A tryptophan on a β-strand, with a phenylalanine and several acidic residues nearby, marks the site studied here on a DUF1822 family protein from Cyanophyceae. The target sequence may be one domain of that protein, and the binder is a 120-residue nanobody. All structures and binding effects are computed, not measured.

Target: MLVSFSHEQIQLGIKYEPSALVTEHLELCHYQVCGYWDEEDNFYEEITLPSPLSAELAIGAIGVTGKHRWIKLTFDLKADNQDGLNYQEPQKIGELTLTYNENLEFLDENWRLDVSCPLLIAKPQTQD

Starting nanobody: EVQLVESGGGLVQAGGSLRLSCAASGFTIDGARVTWYRQAPGKEREWVAAIRTDGSALYADSVKGRFTISRDNSKNTVYLQMNSLKPEDTAVYYCNVQVKDDDGYWTTYWGQGTQVTVSS

In silico complex, binder last:
Amino acid sequence: MLVSFSHEQIQLGIKYEPSALVTEHLELCHYQVCGYWDEEDNFYEEITLPSPLSAELAIGAIGVTGKHRWIKLTFDLKADNQDGLNYQEPQKIGELTLTYNENLEFLDENWRLDVSCPLLIAKPQTQD
Amino acid sequence: EVQLVESGGGLVQAGGSLRLSCAASGFTIDGARVTWYRQAPGKEREWVAAIRTDGSALYADSVKGRFTISRDNSKNTVYLQMNSLKPEDTAVYYCNVQVKDDDGYWTTYWGQGTQVTVSS
Repeated sequence: MLVSFSHEQIQLGIKYEPSALVTEHLELCHYQVCGYWDEEDNFYEEITLPSPLSAELAIGAIGVTGKHRWIKLTFDLKADNQDGLNYQEPQKIGELTLTYNENLEFLDENWRLDVSCPLLIAKPQTQD
Repeated sequence: EVQLVESGGGLVQAGGSLRLSCAASGFTIDGARVTWYRQAPGKEREWVAAIRTDGSALYADSVKGRFTISRDNSKNTVYLQMNSLKPEDTAVYYCNVQVKDDDGYWTTYWGQGTQVTVSS
């Protein structure tokens, strides 16, 4: 069996704790995004996300494309900015959108990451 | 519907060549972001080559000078020409395509992969 969320786990996450969906997703991908394109078409081989991350549901949308119904959940991702001398507010490092079909099956993920954030370990492609 | 189909893999001796194809249907690859990945048994998937939306190419250091990625919009197909193949190039090769949908989100498509085996 592929490692995936059960229908019940997704339903409970959507109803009661949407941020749990992100936490479980991060565990499955080992806090790494492989092959990230920024808005300027720069390619990053791998971006390592800080652990732990908090996720806050920012946008929930339900819609229909053709005959297919979908659910999109967009989360703000925040990490502690750990300065050993001073506490600072958690820093937003990006967004994650999770897409599900009407049967609550996972369809897609979409990342928007602030690659300039020092809390990310970005492995940039050398220019050729 | 929407499909990505890789082909062109096989068994080849070291120093040989193969040309992989990634044919898309149900969407256009013109202006898409395309990345070839590979995964050997027991290893993590790694990127190999990519084409930006403007058509410029990028290569991993391990394949630079040996592999060439290209896009043929008239055939809606991306190619990976692999020359001077080495046993360490043995892997399943995957085509990854990202296109921007009408809502402004990038949608990712993966092919099922094609096996490349390079014997010493």

Residues are numbered sequentially along each chain, not by an antibody scheme. At the start, the target's Trp37 lies against the nanobody's Arg33 (CDR1), Ala50 and Arg52 (both CDR2). Arg33 also forms a salt bridge with target Asp41 and a hydrogen bond to the backbone of target Asp38. Each step modifies the current lead and is compared with it.

Step 1 combines p.Val34Ala in CDR1 with p.Ala57Glu in CDR2, and the variant ranks higher. Position 34 only grazes target Trp37 before and after, while Glu57 makes a faint new contact with target Gln127. The pose shifts, however. Nanobody Thr35, Tyr37 and Glu44 gain hydrogen bonds to the target's Trp37, Gly35 backbone and His30, respectively, and nanobody Trp106 loses its backbone bond to target Asn110. The new seating may explain the gain, but neither replacement can be credited alone. Both enter the current lead.

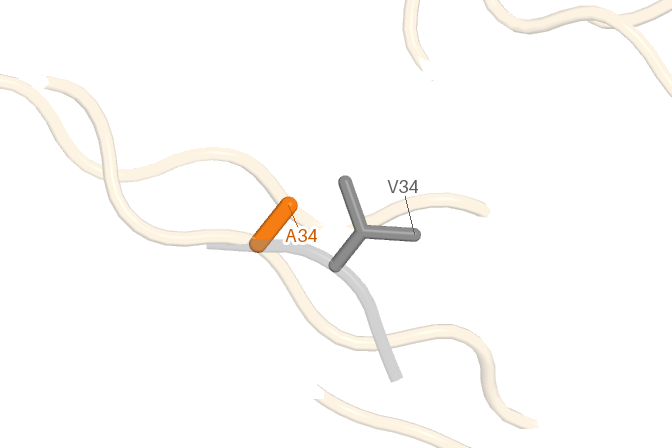
Close-up of p.Val34Ala, with the old side chain gray and the new one orange; target residues, blue in other close-ups, are too distant to be drawn. Throughout, dashed lines are the polar contacts of just the one model drawn; some don't hold up in repeat predictions, and the text doesn't count them.

In step 2, p.Thr35Met (CDR1), p.Arg52Lys (CDR2) and p.Gln98Tyr (CDR3) leave the ranking essentially unchanged. All three new side chains lie against target Trp37, and Met35 keeps the contact with target Phe43. The hydrogen bonds from Thr35 to Trp37 and from Arg52 to the target's Asp41 backbone disappear, and a shift in pose costs those made by nanobody Tyr37 and Glu44. Larger nonpolar surfaces may offset these losses. The current lead stays.

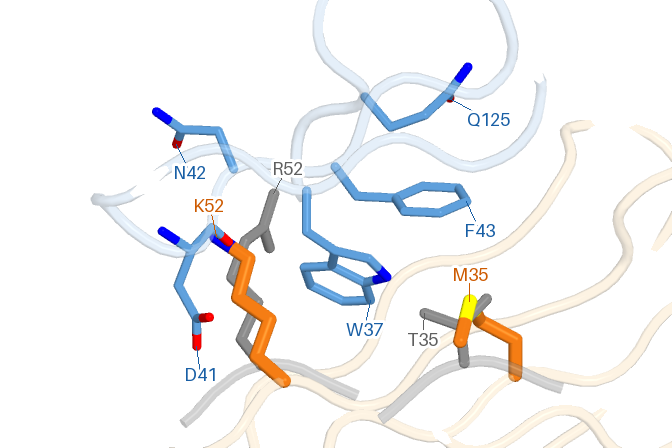
Close-up of p.Arg52Lys and p.Thr35Met with target Trp37, Asp41 and Phe43.

Step 3 introduces p.Arg33Pro in CDR1, with a strongly negative predicted effect. The variant cannot be placed reliably on the target. Proline lacks the reach and charge with which arginine covers target Trp37 and engages Asp38 and Asp41, and it may also distort the loop.

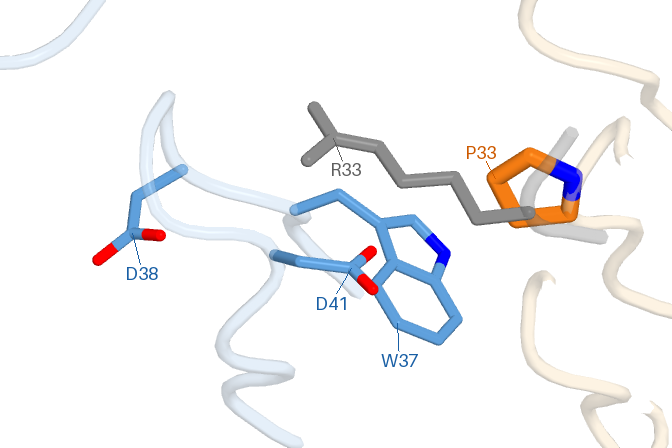
Close-up of p.Arg33Pro with target Trp37, Asp38 and Asp41.

With p.Ala50Lys in CDR2, step 4 ranks far lower. Ala50 fits against target Trp37 and Phe43, whereas the lysine variant has no dependable pose. A long, charged side chain probably finds neither room nor a compensating charge between these rings.

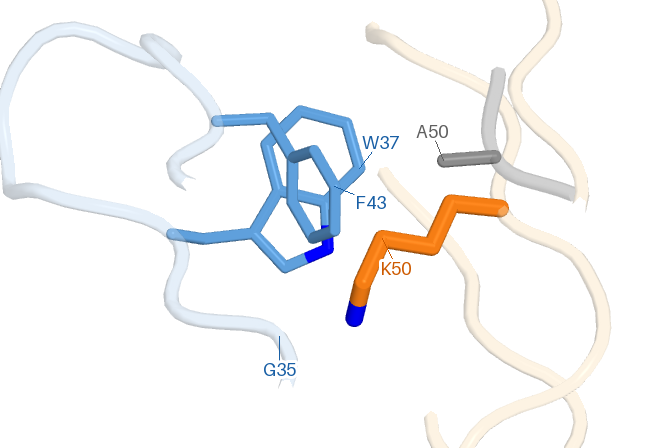
Close-up of p.Ala50Lys with target Gly35, Trp37 and Phe43.

Step 5 makes p.Ile29Val and p.Asp30Glu in CDR1 and p.Thr108Tyr in CDR3, and the predicted effect is positive. Positions 29 and 30 have no persistent target contact in either form. Tyr108 rests against target Asn110, which threonine only brushed, and framework Trp47 gains contact with target Gly35. The broader aromatic surface is a plausible contributor, although its effect is not isolated. All three replacements are carried forward.

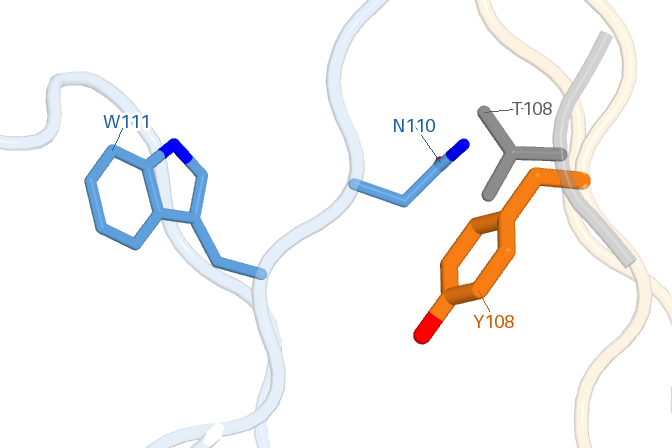
Close-up of p.Thr108Tyr with target Asn110 and Trp111.

The CDR1 pair p.Arg33Lys and p.Thr35Ile, tested in step 6, ranks far lower. Lys33 preserves arginine's salt bridge and backbone hydrogen bond. Ile35 touches target Trp37 and Phe43 but cannot hydrogen-bond to the tryptophan. Among other rearrangements, nanobody Trp47 leaves target Gly35 and nanobody Trp106 leaves target Glu39. These changes do not readily explain so large a drop, particularly as step 2 tolerated losing the Thr35 bond.

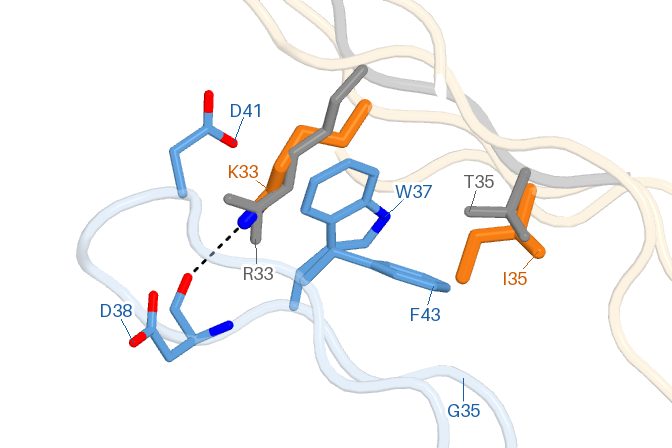
Close-up of p.Arg33Lys and p.Thr35Ile with target Trp37, Asp38, Asp41 and Phe43.

Step 7 tests p.Arg33Glu alone, and the variant ranks lower. Glu33 still lies against target Trp37, but the bond to the Asp38 backbone is gone and a negative charge now sits beside Asp41. Exchanging a salt bridge for repulsion is the likely cause.

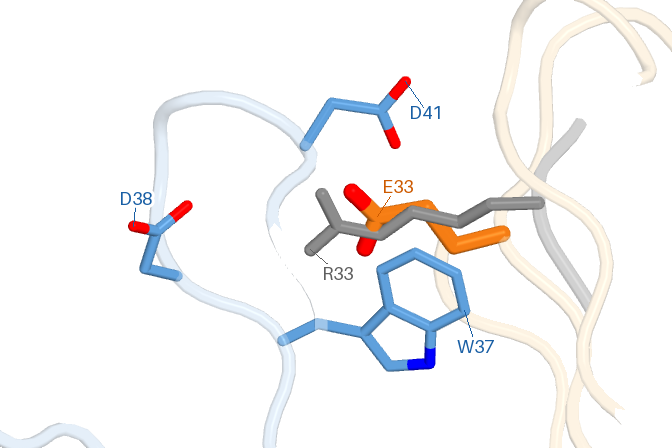
Close-up of p.Arg33Glu with target Trp37, Asp38 and Asp41.

For step 8, which joins p.Ala34Lys and p.Thr35Ser in CDR1 to p.Arg52Glu in CDR2, the predicted effect is strongly negative. All three original residues border target Trp37, and no convincing pose remains. Glu52 could be repelled by the acidic site, Ser35 offers less surface to target Phe43, and Lys34 may disturb the fold at a position that usually faces inward. Their contributions cannot be separated.

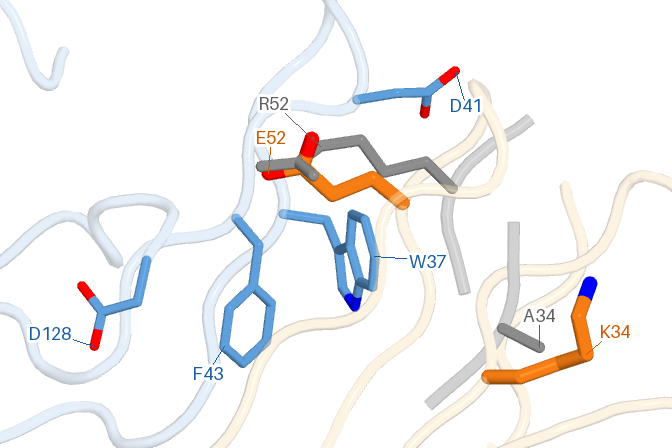
Close-up of p.Arg52Glu and p.Ala34Lys with target Trp37, Asp41 and Phe43.

In step 9, p.Tyr108Glu in CDR3 ranks lower. Glutamate trades the ring's packing on target Asn110 for a hydrogen bond to it, and brings a like charge close to the target's Asp108. Nanobody Trp47 and Trp106 also lose their contacts with target Gly35 and Glu39. The new bond apparently does not make up for the repulsion and lost packing.

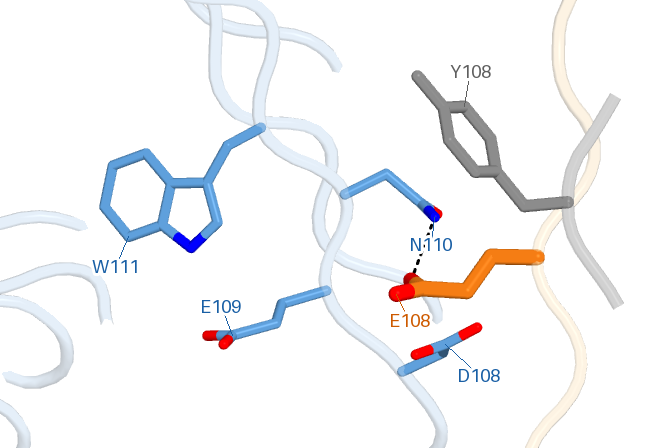
Close-up of p.Tyr108Glu with target Asp108, Glu109, Asn110 and Trp111.

Step 10 brings together p.Arg33Tyr, p.Thr53Ala and p.Tyr108Leu, one in each CDR, and ranks far lower. No reliable complex emerges. The first two replacements remove a salt bridge and a hydrogen bond to target Asp41, while the third removes the ring beside target Asn110. Losing two partners of one aspartate may be especially costly.

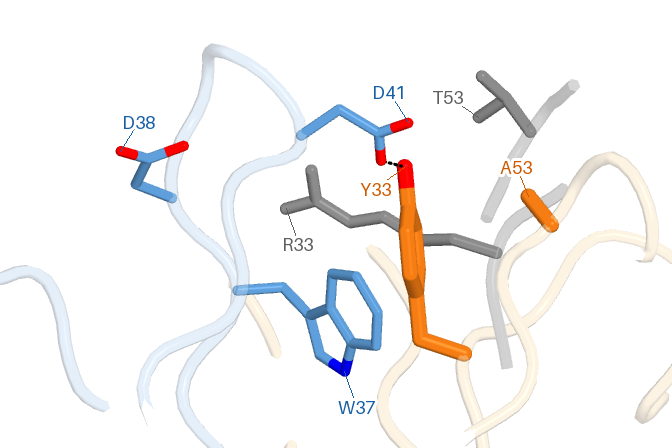
Close-up of p.Arg33Tyr and p.Thr53Ala with target Trp37, Asp38 and Asp41.

The predicted effect of p.Ala34Gly (CDR1) with p.Arg52Asn (CDR2) in step 11 is negative. Gly34 remains marginal to target Trp37. Asn52 keeps arginine's contact with that ring and hydrogen-bonds to the target's Asp41 backbone, but nanobody Thr35 and Trp106 lose contact with target Phe43 and Glu39. Either glycine's flexibility or the loss of a positive charge could be responsible.

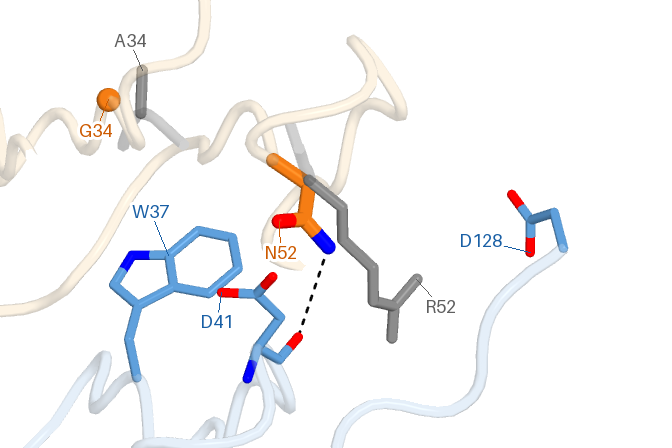
Close-up of p.Arg52Asn and p.Ala34Gly with target Trp37 and Asp41.

Step 12 makes p.Ser56Thr in CDR2, and this variant ranks higher. Neither serine nor threonine holds a lasting target contact, but nearby Arg52 now lies against target Asp41. The branched side chain may steady the loop, although the contacts do not establish this. Thr56 joins the current lead.

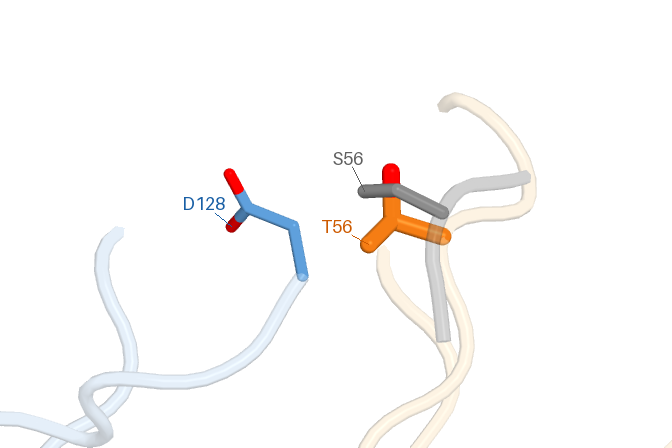
Close-up of p.Ser56Thr with target Asp128.

Step 13 pairs p.Arg33Gln in CDR1 with p.Tyr108Ser in CDR3, for a strongly negative predicted effect. Gln33 stays on target Trp37, but a neutral hydrogen bond replaces the salt bridge to Asp41 and the bond to the Asp38 backbone is lost. Ser108 scarcely reaches target Asn110. Nanobody Asp54 also comes close to the like-charged Asp41. The variant probably weakens two separate parts of the interface.

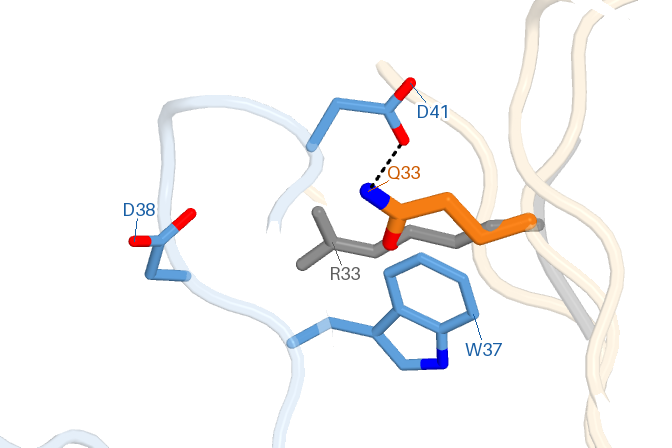
Close-up of p.Arg33Gln with target Trp37, Asp38 and Asp41.

In step 14, p.Arg33Ser (CDR1) with p.Ala50Leu and p.Ile51Ser (CDR2) ranks far lower, and its placement is uncertain. Serine is too short to reproduce the contacts of Arg33, and Leu50 may crowd target Trp37 and Phe43, as inferred for lysine. Ile51 hardly meets the target, so its loss might act through the nanobody's core.

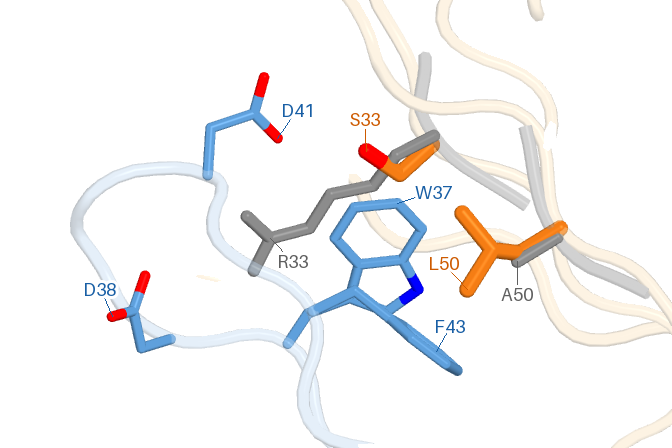
Close-up of p.Arg33Ser and p.Ala50Leu, laid onto the earlier design's pose, with target Trp37, Asp38, Asp41 and Phe43.

Step 15 combines p.Arg33Lys (CDR1), p.Tyr59Val (CDR2) and p.Tyr108Glu (CDR3); the predicted effect is strongly negative. The modelled complex is too uncertain to assign contacts. Tyr59 bonds to target Gln125 through its backbone, which valine could in principle also do. Glu108 was unfavorable alone, and Lys33 appears here in a second poorly ranked combination, suggesting without proving that charge alone cannot substitute for arginine.

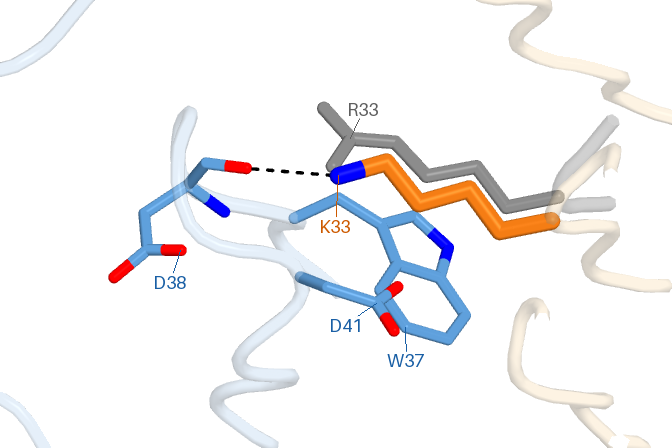
Close-up of p.Arg33Lys with target Trp37, Asp38 and Asp41.

With p.Leu58Pro in CDR2, step 16 ranks far lower. Proline retains leucine's contacts with target Phe43 and Gln125, but nanobody Trp47 loses target Cys34 and Gln125, and Arg52 no longer rests on target Asp41. Proline's constrained backbone probably distorts the strand and displaces these neighbors.

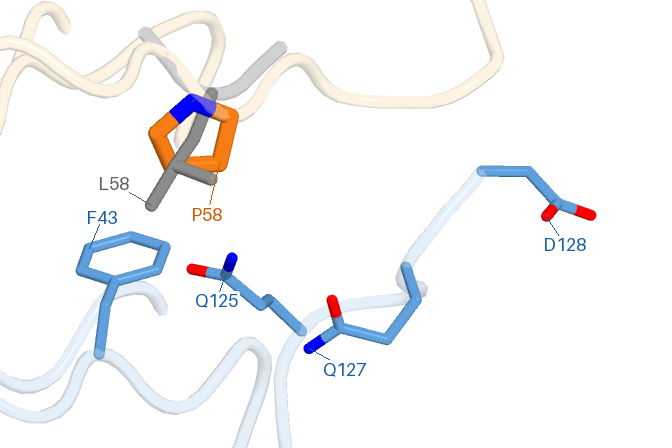
Close-up of p.Leu58Pro with target Phe43, Gln125, Gln127 and Asp128.

The best design is the step 12 variant, which carries p.Ile29Val, p.Asp30Glu, p.Val34Ala, p.Ser56Thr, p.Ala57Glu and p.Thr108Tyr. It ranks far higher than the start, and its predicted interface is moderately confident.

Final nanobody: EVQLVESGGGLVQAGGSLRLSCAASGFTVEGARATWYRQAPGKEREWVAAIRTDGTELYADSVKGRFTISRDNSKNTVYLQMNSLKPEDTAVYYCNVQVKDDDGYWTYYWGQGTQVTVSS

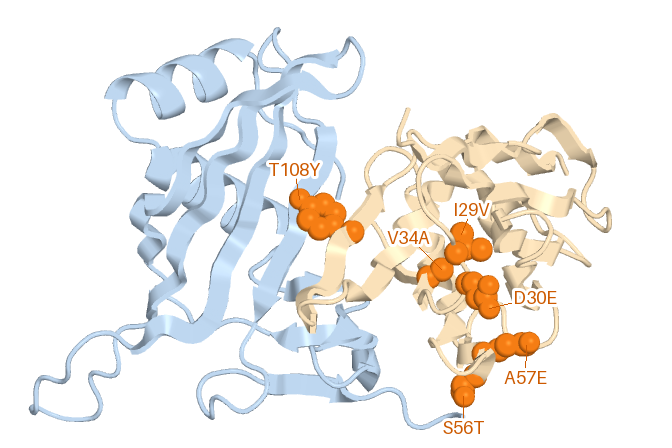
The whole final complex, with the target pale blue, the nanobody pale orange and side chains that differ from the start as orange spheres.

The predictions favor a binder that encloses the target's Trp37 and Phe43 while complementing Asp41. On the nanobody, this means arginine at 33, a small residue at 50, leucine at 58 and a hydrogen-bonding threonine at 53. Thr35 and Arg52 suit the site, although methionine and lysine were tolerated together alongside Tyr98. Tyrosine is the preferred residue tested at 108, against target Asn110, and threonine at 56 helps without direct contact.

The framework, left unchanged throughout, also carries part of the modelled interface. Nanobody Trp47 spans target Cys34, Gly35, Phe43, Glu45 and Gln125, while nanobody Glu44 bonds to target His30 and nanobody Arg45 pairs with target Glu109. The predictions disfavor negative charge facing target Asp41 or Asp108, bulk or charge at nanobody position 50, and proline at 33 or 58. Every variant that gives up Arg33 ranks lower.